Client: What is the target, and where does the binder sit?

Consultant: The target is the bacterial protein YaeQ. The site is mostly beta strands with adjoining loops, and the binder is a nanobody. These structures are predictions, and every binding verdict is computed from them rather than measured.

Client: Here are the sequences, numbered sequentially along each chain rather than by an antibody scheme.

Target: MAQKATIYKAHINVADMDRHVYLDVPHTVACHPSETHRRLMLRLLAWALNADENLTFTKGMSSTDEPDLWTKSLSDEIELWIDLGLPDEKRIRKASNRAKKVIIFAYGNNAATAWWQQNKSKITQSDNISVIYIDDETLSQLESILARTMQIQLTIESEQAWLTSGETSITITPEWWHR

Starting binder: QVQLVESGGGLVQAGGSLRLSCAASGRTGSVLLYGWFRQAQGKEREFVATINVEGGKTYYTNSVKGRFTISRDDATNTVYLQMNSLKPEDTAIYYCAALSVTYLGDSNKKRARFYWGQGTQVTVSS

Folding the sequences together gives this model.
Amino acid sequence: MAQKATIYKAHINVADMDRHVYLDVPHTVACHPSETHRRLMLRLLAWALNADENLTFTKGMSSTDEPDLWTKSLSDEIELWIDLGLPDEKRIRKASNRAKKVIIFAYGNNAATAWWQQNKSKITQSDNISVIYIDDETLSQLESILARTMQIQLTIESEQAWLTSGETSITITPEWWHR
Amino acid sequence: QVQLVESGGGLVQAGGSLRLSCAASGRTGSVLLYGWFRQAQGKEREFVATINVEGGKTYYTNSVKGRFTISRDDATNTVYLQMNSLKPEDTAIYYCAALSVTYLGDSNKKRARFYWGQGTQVTVSS
Repeated sequence: MAQKATIYKAHINVADMDRHVYLDVPHTVACHPSETHRRLMLRLLAWALNADENLTFTKGMSSTDEPDLWTKSLSDEIELWIDLGLPDEKRIRKASNRAKKVIIFAYGNNAATAWWQQNKSKITQSDNISVIYIDDETLSQLESILARTMQIQLTIESEQAWLTSGETSITITPEWWHR
Repeated sequence: QVQLVESGGGLVQAGGSLRLSCAASGRTGSVLLYGWFRQAQGKEREFVATINVEGGKTYYTNSVKGRFTISRDDATNTVYLQMNSLKPEDTAIYYCAALSVTYLGDSNKKRARFYWGQGTQVTVSS
């Protein structure tokens, strides 16, 4: 019998003082058995850091043709493509060709560093791909707040982010490997 | 811990002006920015204008640029929204907001929280 996805609810309030975006959005997200809690929390962080009324989660890991998150225009053009992890060259090229802007949230410590060295020349030759690295300490702190129902505040000011949930506070300084 | 009280709303004809006031009290020393948000019937609350406490920089949503001005009086801790050339589309409940940041414990951990006023109705007749 196949395992069912676990449903999480995350109410995320974003105050992004750098982009002047202020949103308060209840999310219902499914975590498939093959998705780690670490990746689930990274999906929520990626949403909050790029918050937009039209930013949505996709089928994610179960689709080769979709990012993890995207925004689309009213004419169904992909404006923003967000991948989590370490996409191979073929996927990077697909994303860059299909979307106006691509952001890769790289994680995985030494694997991420190796991936970056292998791909950085092709990524930096493109004018529409950015890469942000999220370290293991940050991801471990994010995992510590996971619950079936979460209340999350993310505040962004001067390229530093503070994420709070209850008594927990996480400071996130995004590490841009390429902008 | 931050209390916000709005005033100045009312009924005005299109093309007219109103000035909203927001008196801030309580633990205001931790406030990073003040703002005005609005909510029209049947819509989500939306950003209108913000003013940073440090430096006084202001930001506006596109639909109000050139018509609305946010300002703050440091001495009285009062935030204003001057609304000129009002349109029926500006009809909404206007909320004053404060984004406060406080330290948690003895580290550099921070807690950010919005505080909201009760809102004041602005109605613009055609």

Each trial mutates the template, meaning the best design so far. What do you expect Y59->W with A112->E to do to binding?

Consultant: Probably weaken it greatly. In the template, CDR2's Y59 rests against target H20, and CDR3's A112 against target T155. The variant has no reliable pose, so extra bulk and a new charge are only suspects.

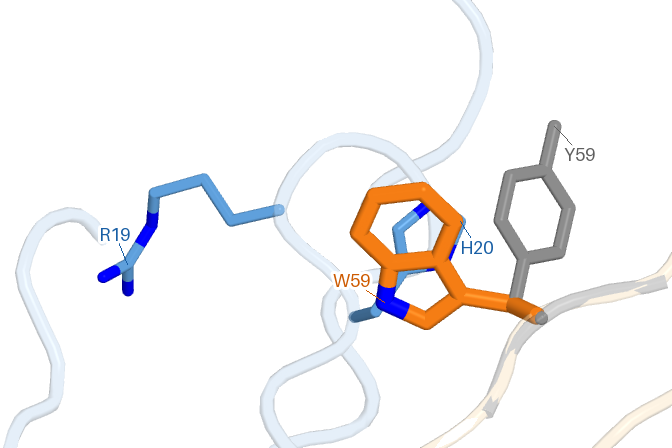
Y59->W overlaid on the template near target R19 and H20, with the old side chain gray, the new orange and target residues blue. Each close-up shows one of several predicted models, with close polar atoms joined by dashes; the description keeps to bonds found in a majority of the models.

Client: With T50->F and A112->S, would binding get stronger?

Consultant: No, it is predicted to weaken. CDR2's T50 normally joins framework F37 and F47 around target Y22. A ring might crowd that cluster, and serine adds polarity beside target T155, but no dependable pose emerges to check either idea.

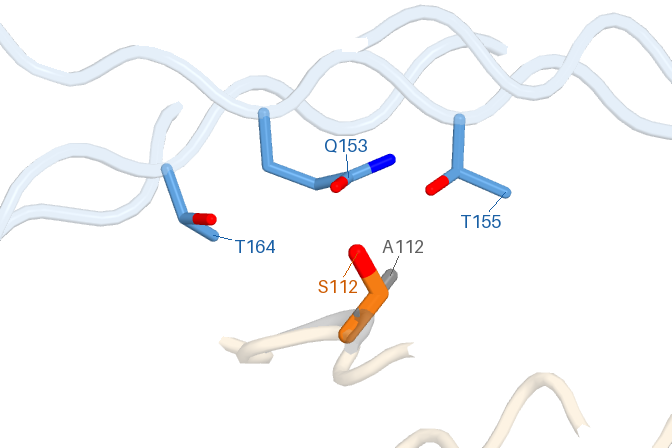
A112->S overlaid on the template near target Q153, T155 and T164.

Client: True or false: the R111->I, A112->F variant binds less tightly than the template.

Consultant: False; it is predicted to bind far more tightly and becomes the template. I111 keeps arginine's contact with target T164. Where alanine met only target T155, F112 also reaches W162 and forms a backbone hydrogen bond to T164. Binder R113 gains a hydrogen bond to the backbone of target G166. The ring plausibly covers more nonpolar surface, though neither mutation is isolated.

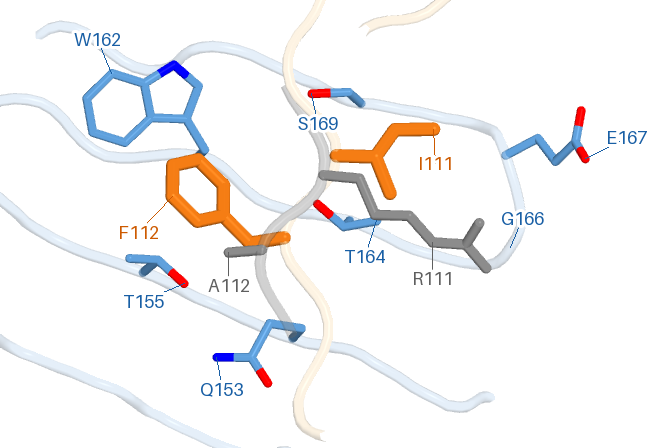
R111->I and A112->F near target T155, W162, T164 and G166.

Client: Does K109->L with F112->L compromise binding?

Consultant: Yes, severely, by prediction. CDR3's K109 lies against target S169 and hydrogen-bonds to its backbone. Leucine has no side-chain donor there, nor a flat ring for target W162 at 112. Either could matter; the pose is unresolved.

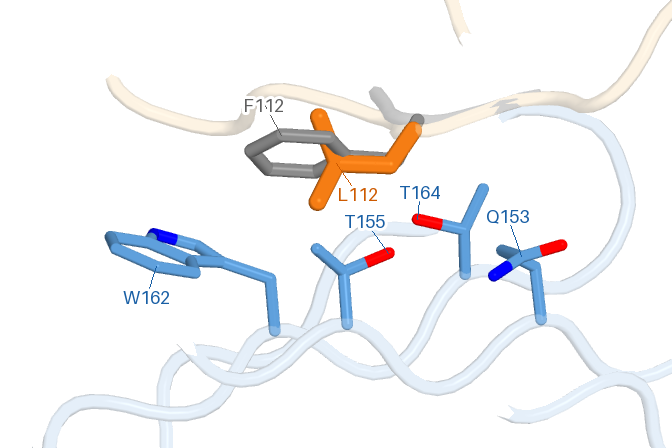
F112->L overlaid on the template near target T155, W162 and T164.

Client: How does the Y59->I, L104->Y, F114->N variant stack up against the template?

Consultant: Far behind in the model, with no trustworthy pose. It removes the rings covering target H20 and, at CDR3's 114, target N13 and A15. These seem likelier causes than losing L104, which only grazes target E167.

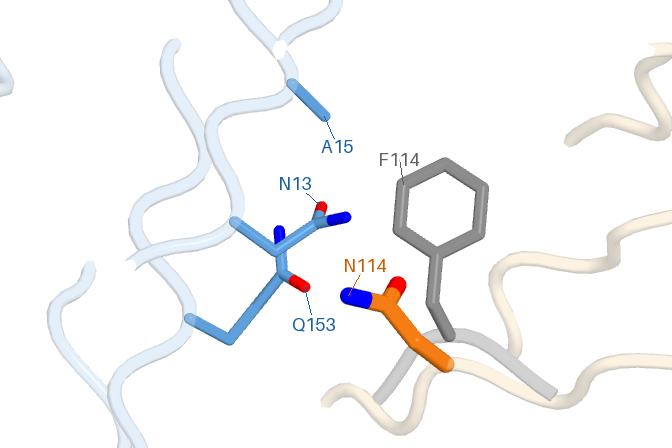
F114->N overlaid on the template near target N13, A15 and Q153.

Client: What would you expect from Y59->S with F112->E?

Consultant: Probably much weaker binding. The side chains lying on target H20, T155 and W162 turn small or charged. That presumably sacrifices nonpolar contact, though the variant cannot be placed confidently.

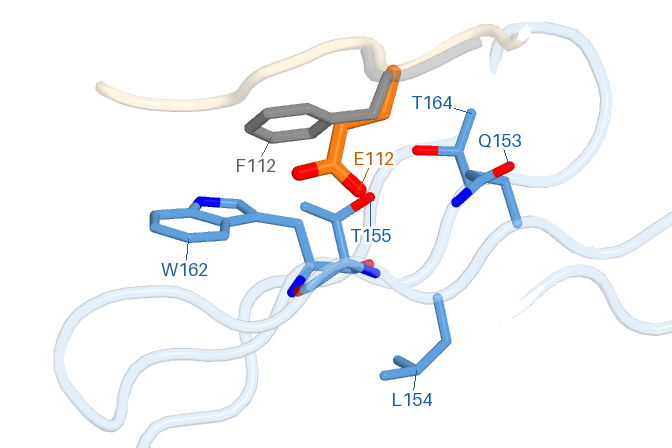
F112->E overlaid on the template near target T155, W162 and T164.

Client: Would F112->P with F114->M make binding stronger?

Consultant: No, the prediction is weaker. P112 still meets target T155 and W162, but the backbone bond to T164 disappears, consistent with proline lacking an amide hydrogen. M114 only brushes target N13, A15 and Q153. Some contacts appear, including binder L32 on target M17, a Y59 hydrogen bond to target H20 and a K110 salt bridge to target E157, but they apparently do not compensate.

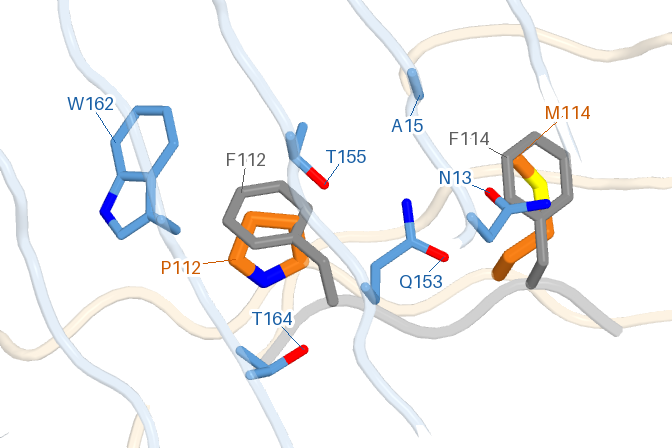
F112->P and F114->M near target N13, A15, T155 and W162.

Client: True or false: L33->D, F112->Y and F114->M together loosen binding.

Consultant: True, and the predicted loss is large. CDR1's L33 lies against target M17 and Y22, whereas aspartate just skims Y22. The binder sits differently, and neither Y112 nor M114 holds a lasting contact. A charge against nonpolar surface, or tyrosine's added hydroxyl, may be responsible.

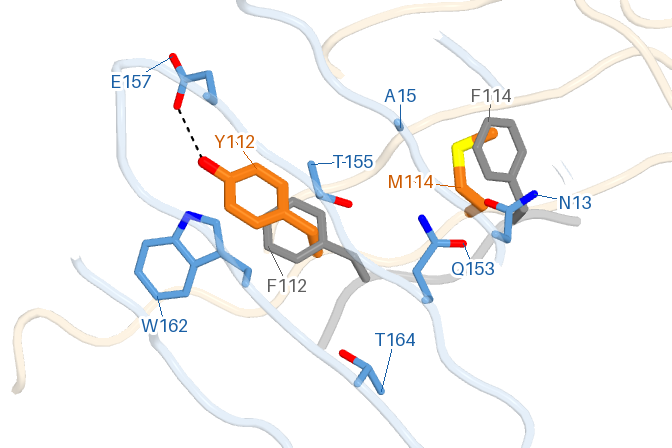
F112->Y and F114->M near target N13, A15, T155 and W162.

Client: Does E54->S with F114->M compromise binding?

Consultant: No, it is a predicted improvement and becomes the template. CDR2's position 54 has no persistent contact either way, and M114 keeps target N13 but loses A15. The contacts do not explain the gain. Removing a negative charge might help against a site with several acidic residues.

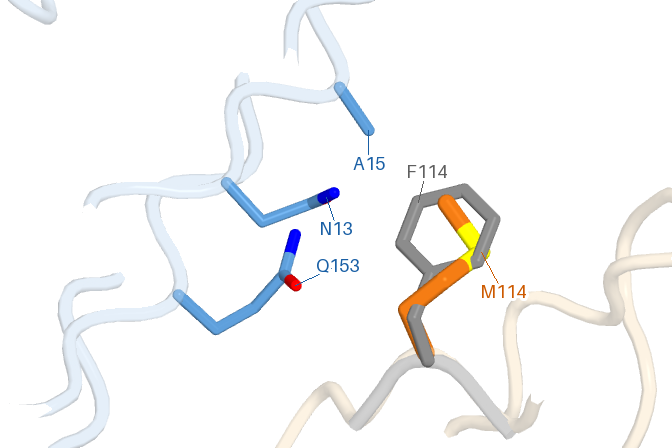
F114->M near target N13, A15 and Q153.

Client: How do L33->D, K110->G and R113->K together compare with the template?

Consultant: Far behind it computationally, without a credible pose. Besides putting a charge near target M17 and Y22, they remove the K110 side chain lying on target W162 and shorten the residue that reaches the backbone of target G166. Glycine could also make CDR3 floppier.

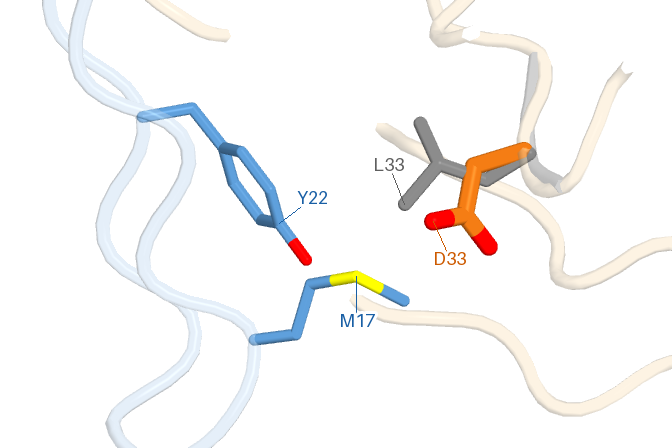
L33->D overlaid on the template near target M17 and Y22.

Client: What should V101->F with F112->A do to binding?

Consultant: Probably weaken it sharply. CDR3's V101 has no regular contact, but F101 takes up target T155 and W162. A112 keeps T155, with a backbone bond to T164, and binder L99 also meets T155. However, binder M114 loses target N13 and framework W116 loses target D24. Supplying the ring from elsewhere seems to unsettle the surrounding interface.

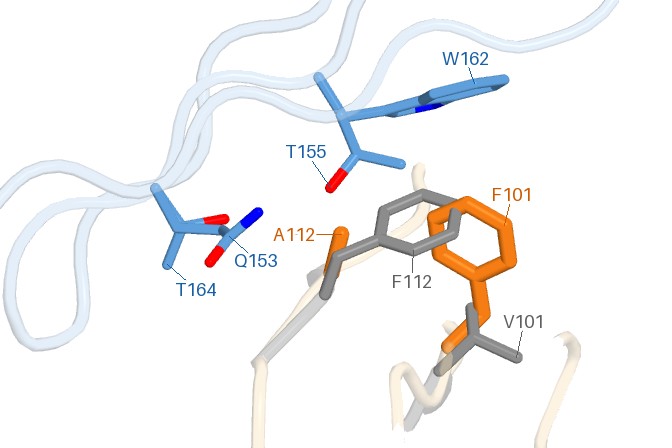
V101->F and F112->A near target T155, W162 and T164.

Client: Would a binder carrying T50->K, I111->V and M114->W hold on more strongly?

Consultant: No, it is modelled as much weaker. K50 still meets target Y22, and V111, like isoleucine in this template, only grazes target T164 and S169. W114 trades packing on target N13 for hydrogen bonds to N13 and Q153. Yet binder L33, R113 and W116 lose target Y22, G166 and D24 respectively, suggesting that the larger side chains disturb the fit.

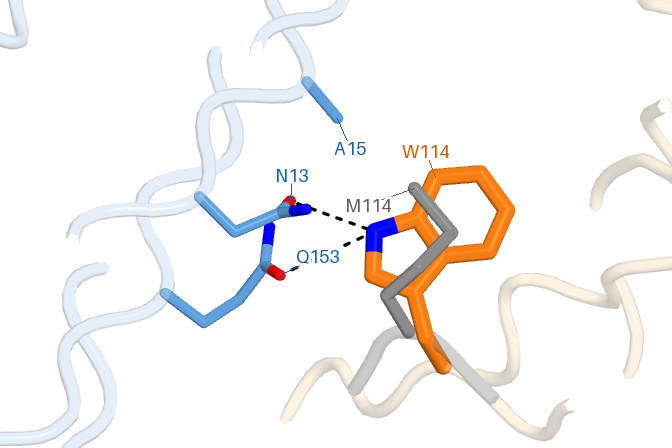
M114->W near target N13, A15 and Q153.

Client: True or false: the L33->I, F112->H, R113->Y variant binds less tightly.

Consultant: True, far less tightly in the prediction. I33 keeps target M17 but loses Y22, H112 keeps target T155 but loses W162, and Y113 gives up the bond to target G166. Similar shapes apparently fall short, although the blame cannot be divided.

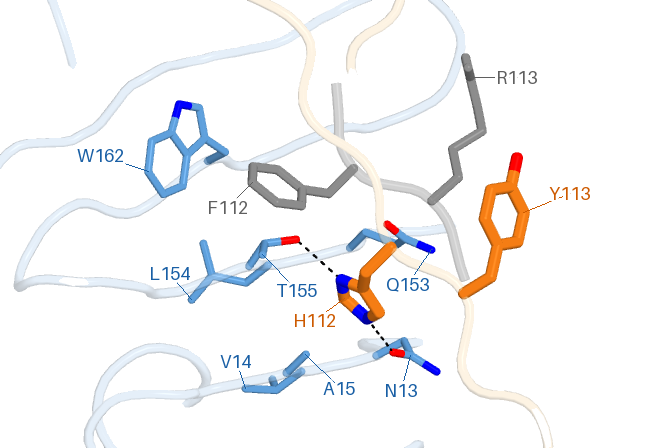
F112->H and R113->Y near target N13, T155 and W162.

Client: Do K110->I, I111->L and M114->N compromise binding?

Consultant: Yes, the computed loss is large, and no firm pose results. Lysine's long stem lies along target W162 while its backbone bonds to target S169, and branched isoleucine may fit poorly there. The light contact from 111 to target T164 and methionine's packing on target N13 are also at stake.

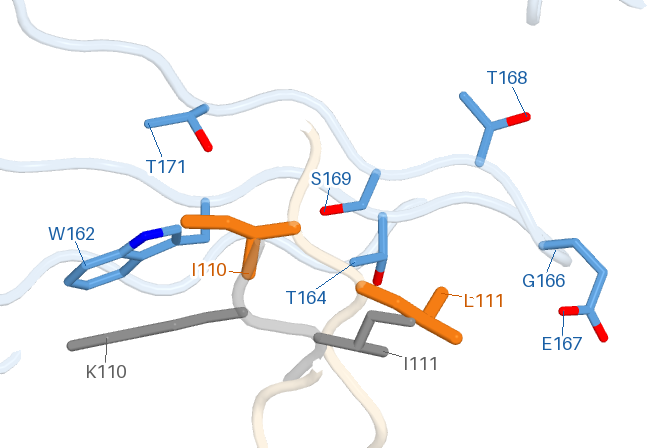
K110->I and I111->L near target W162, T164 and S169.

Client: Where does the L33->F, F112->H, M114->S variant stand against the template?

Consultant: Far behind in predicted binding. It adds bulk by target M17 and Y22, and polarity by target W162 and N13. With the pose uncertain, the cause stays open.

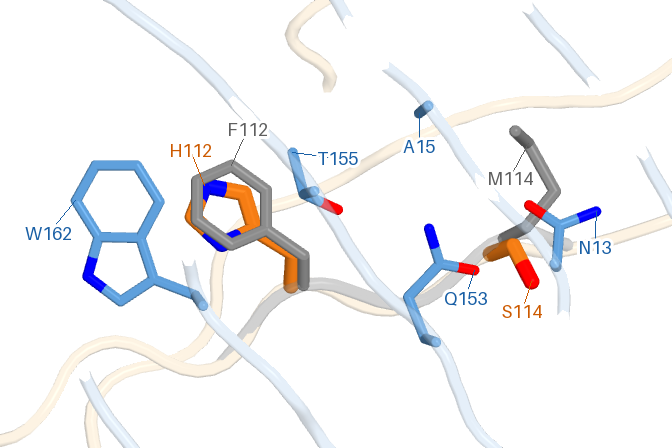
F112->H and M114->S overlaid on the template near target N13, T155 and W162.

Client: What do you expect of S30->N, N52->K and G105->P?

Consultant: Probably stronger binding, so this becomes the template. CDR2's N52 has no stable contact, whereas K52 forms a salt bridge with target E157. N30 in CDR1 and P105 in CDR3, like their predecessors, hold no lasting contact, and binder L33 loses target M17. The charge pair is the likeliest explanation, though proline might also stiffen the loop.

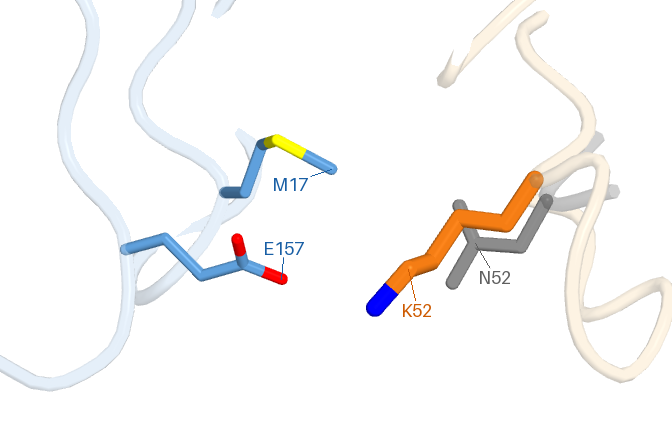
N52->K near target M17 and E157.

Client: With L33->D and I111->V, would binding get stronger?

Consultant: No, it is expected to weaken greatly, and no convincing pose appears. Aspartate replaces the leucine against target Y22, and valine trims the side chain on target T164. Both plausibly cost nonpolar contact.

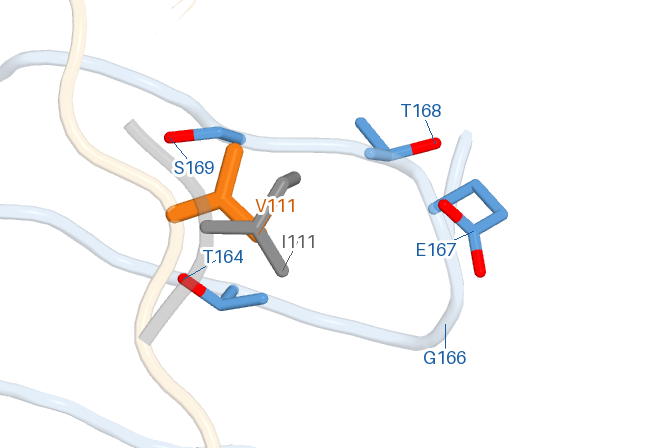
I111->V overlaid on the template near target T164, G166 and S169.

Client: Which design is best overall?

Consultant: The one carrying S30->N, N52->K, E54->S, G105->P, R111->I, A112->F and F114->M. Its modelled interface is confident, and its predicted binding is far better than the start's.

Final binder: QVQLVESGGGLVQAGGSLRLSCAASGRTGNVLLYGWFRQAQGKEREFVATIKVSGGKTYYTNSVKGRFTISRDDATNTVYLQMNSLKPEDTAIYYCAALSVTYLPDSNKKIFRMYWGQGTQVTVSS

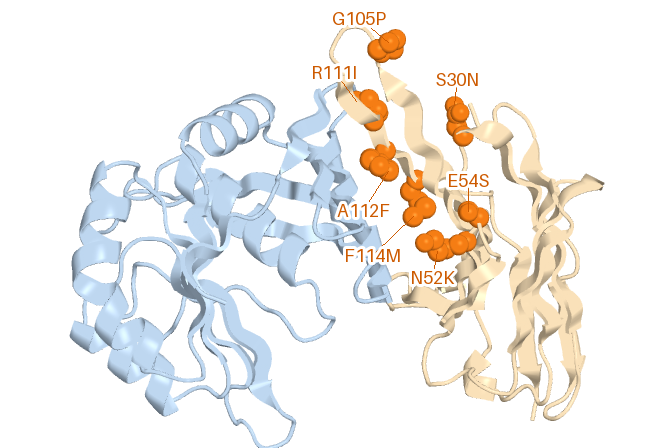
The final complex, with the target pale blue, the binder pale orange and side chains differing from the start as orange spheres.

Client: So what does this target want?

Consultant: The predictions favor a CDR3 with phenylalanine at 112 over target T155 and W162, lysines at 109 and 110 by S169 and W162, isoleucine at 111 on T164, and methionine at 114 on N13. Binder L33, F37, F47 and T50 surround target Y22, while Y59 meets target H20. Positive side chains suit the acidic residues: binder R45, K52 and R113 pair with target D24, E157 and E167.

They disfavor aspartate at 33, replacing Y59 or F112, small polar residues at 114, and changes that break backbone hydrogen bonds near target T164, G166 and S169. Every trial combines mutations, so these preferences remain inferences.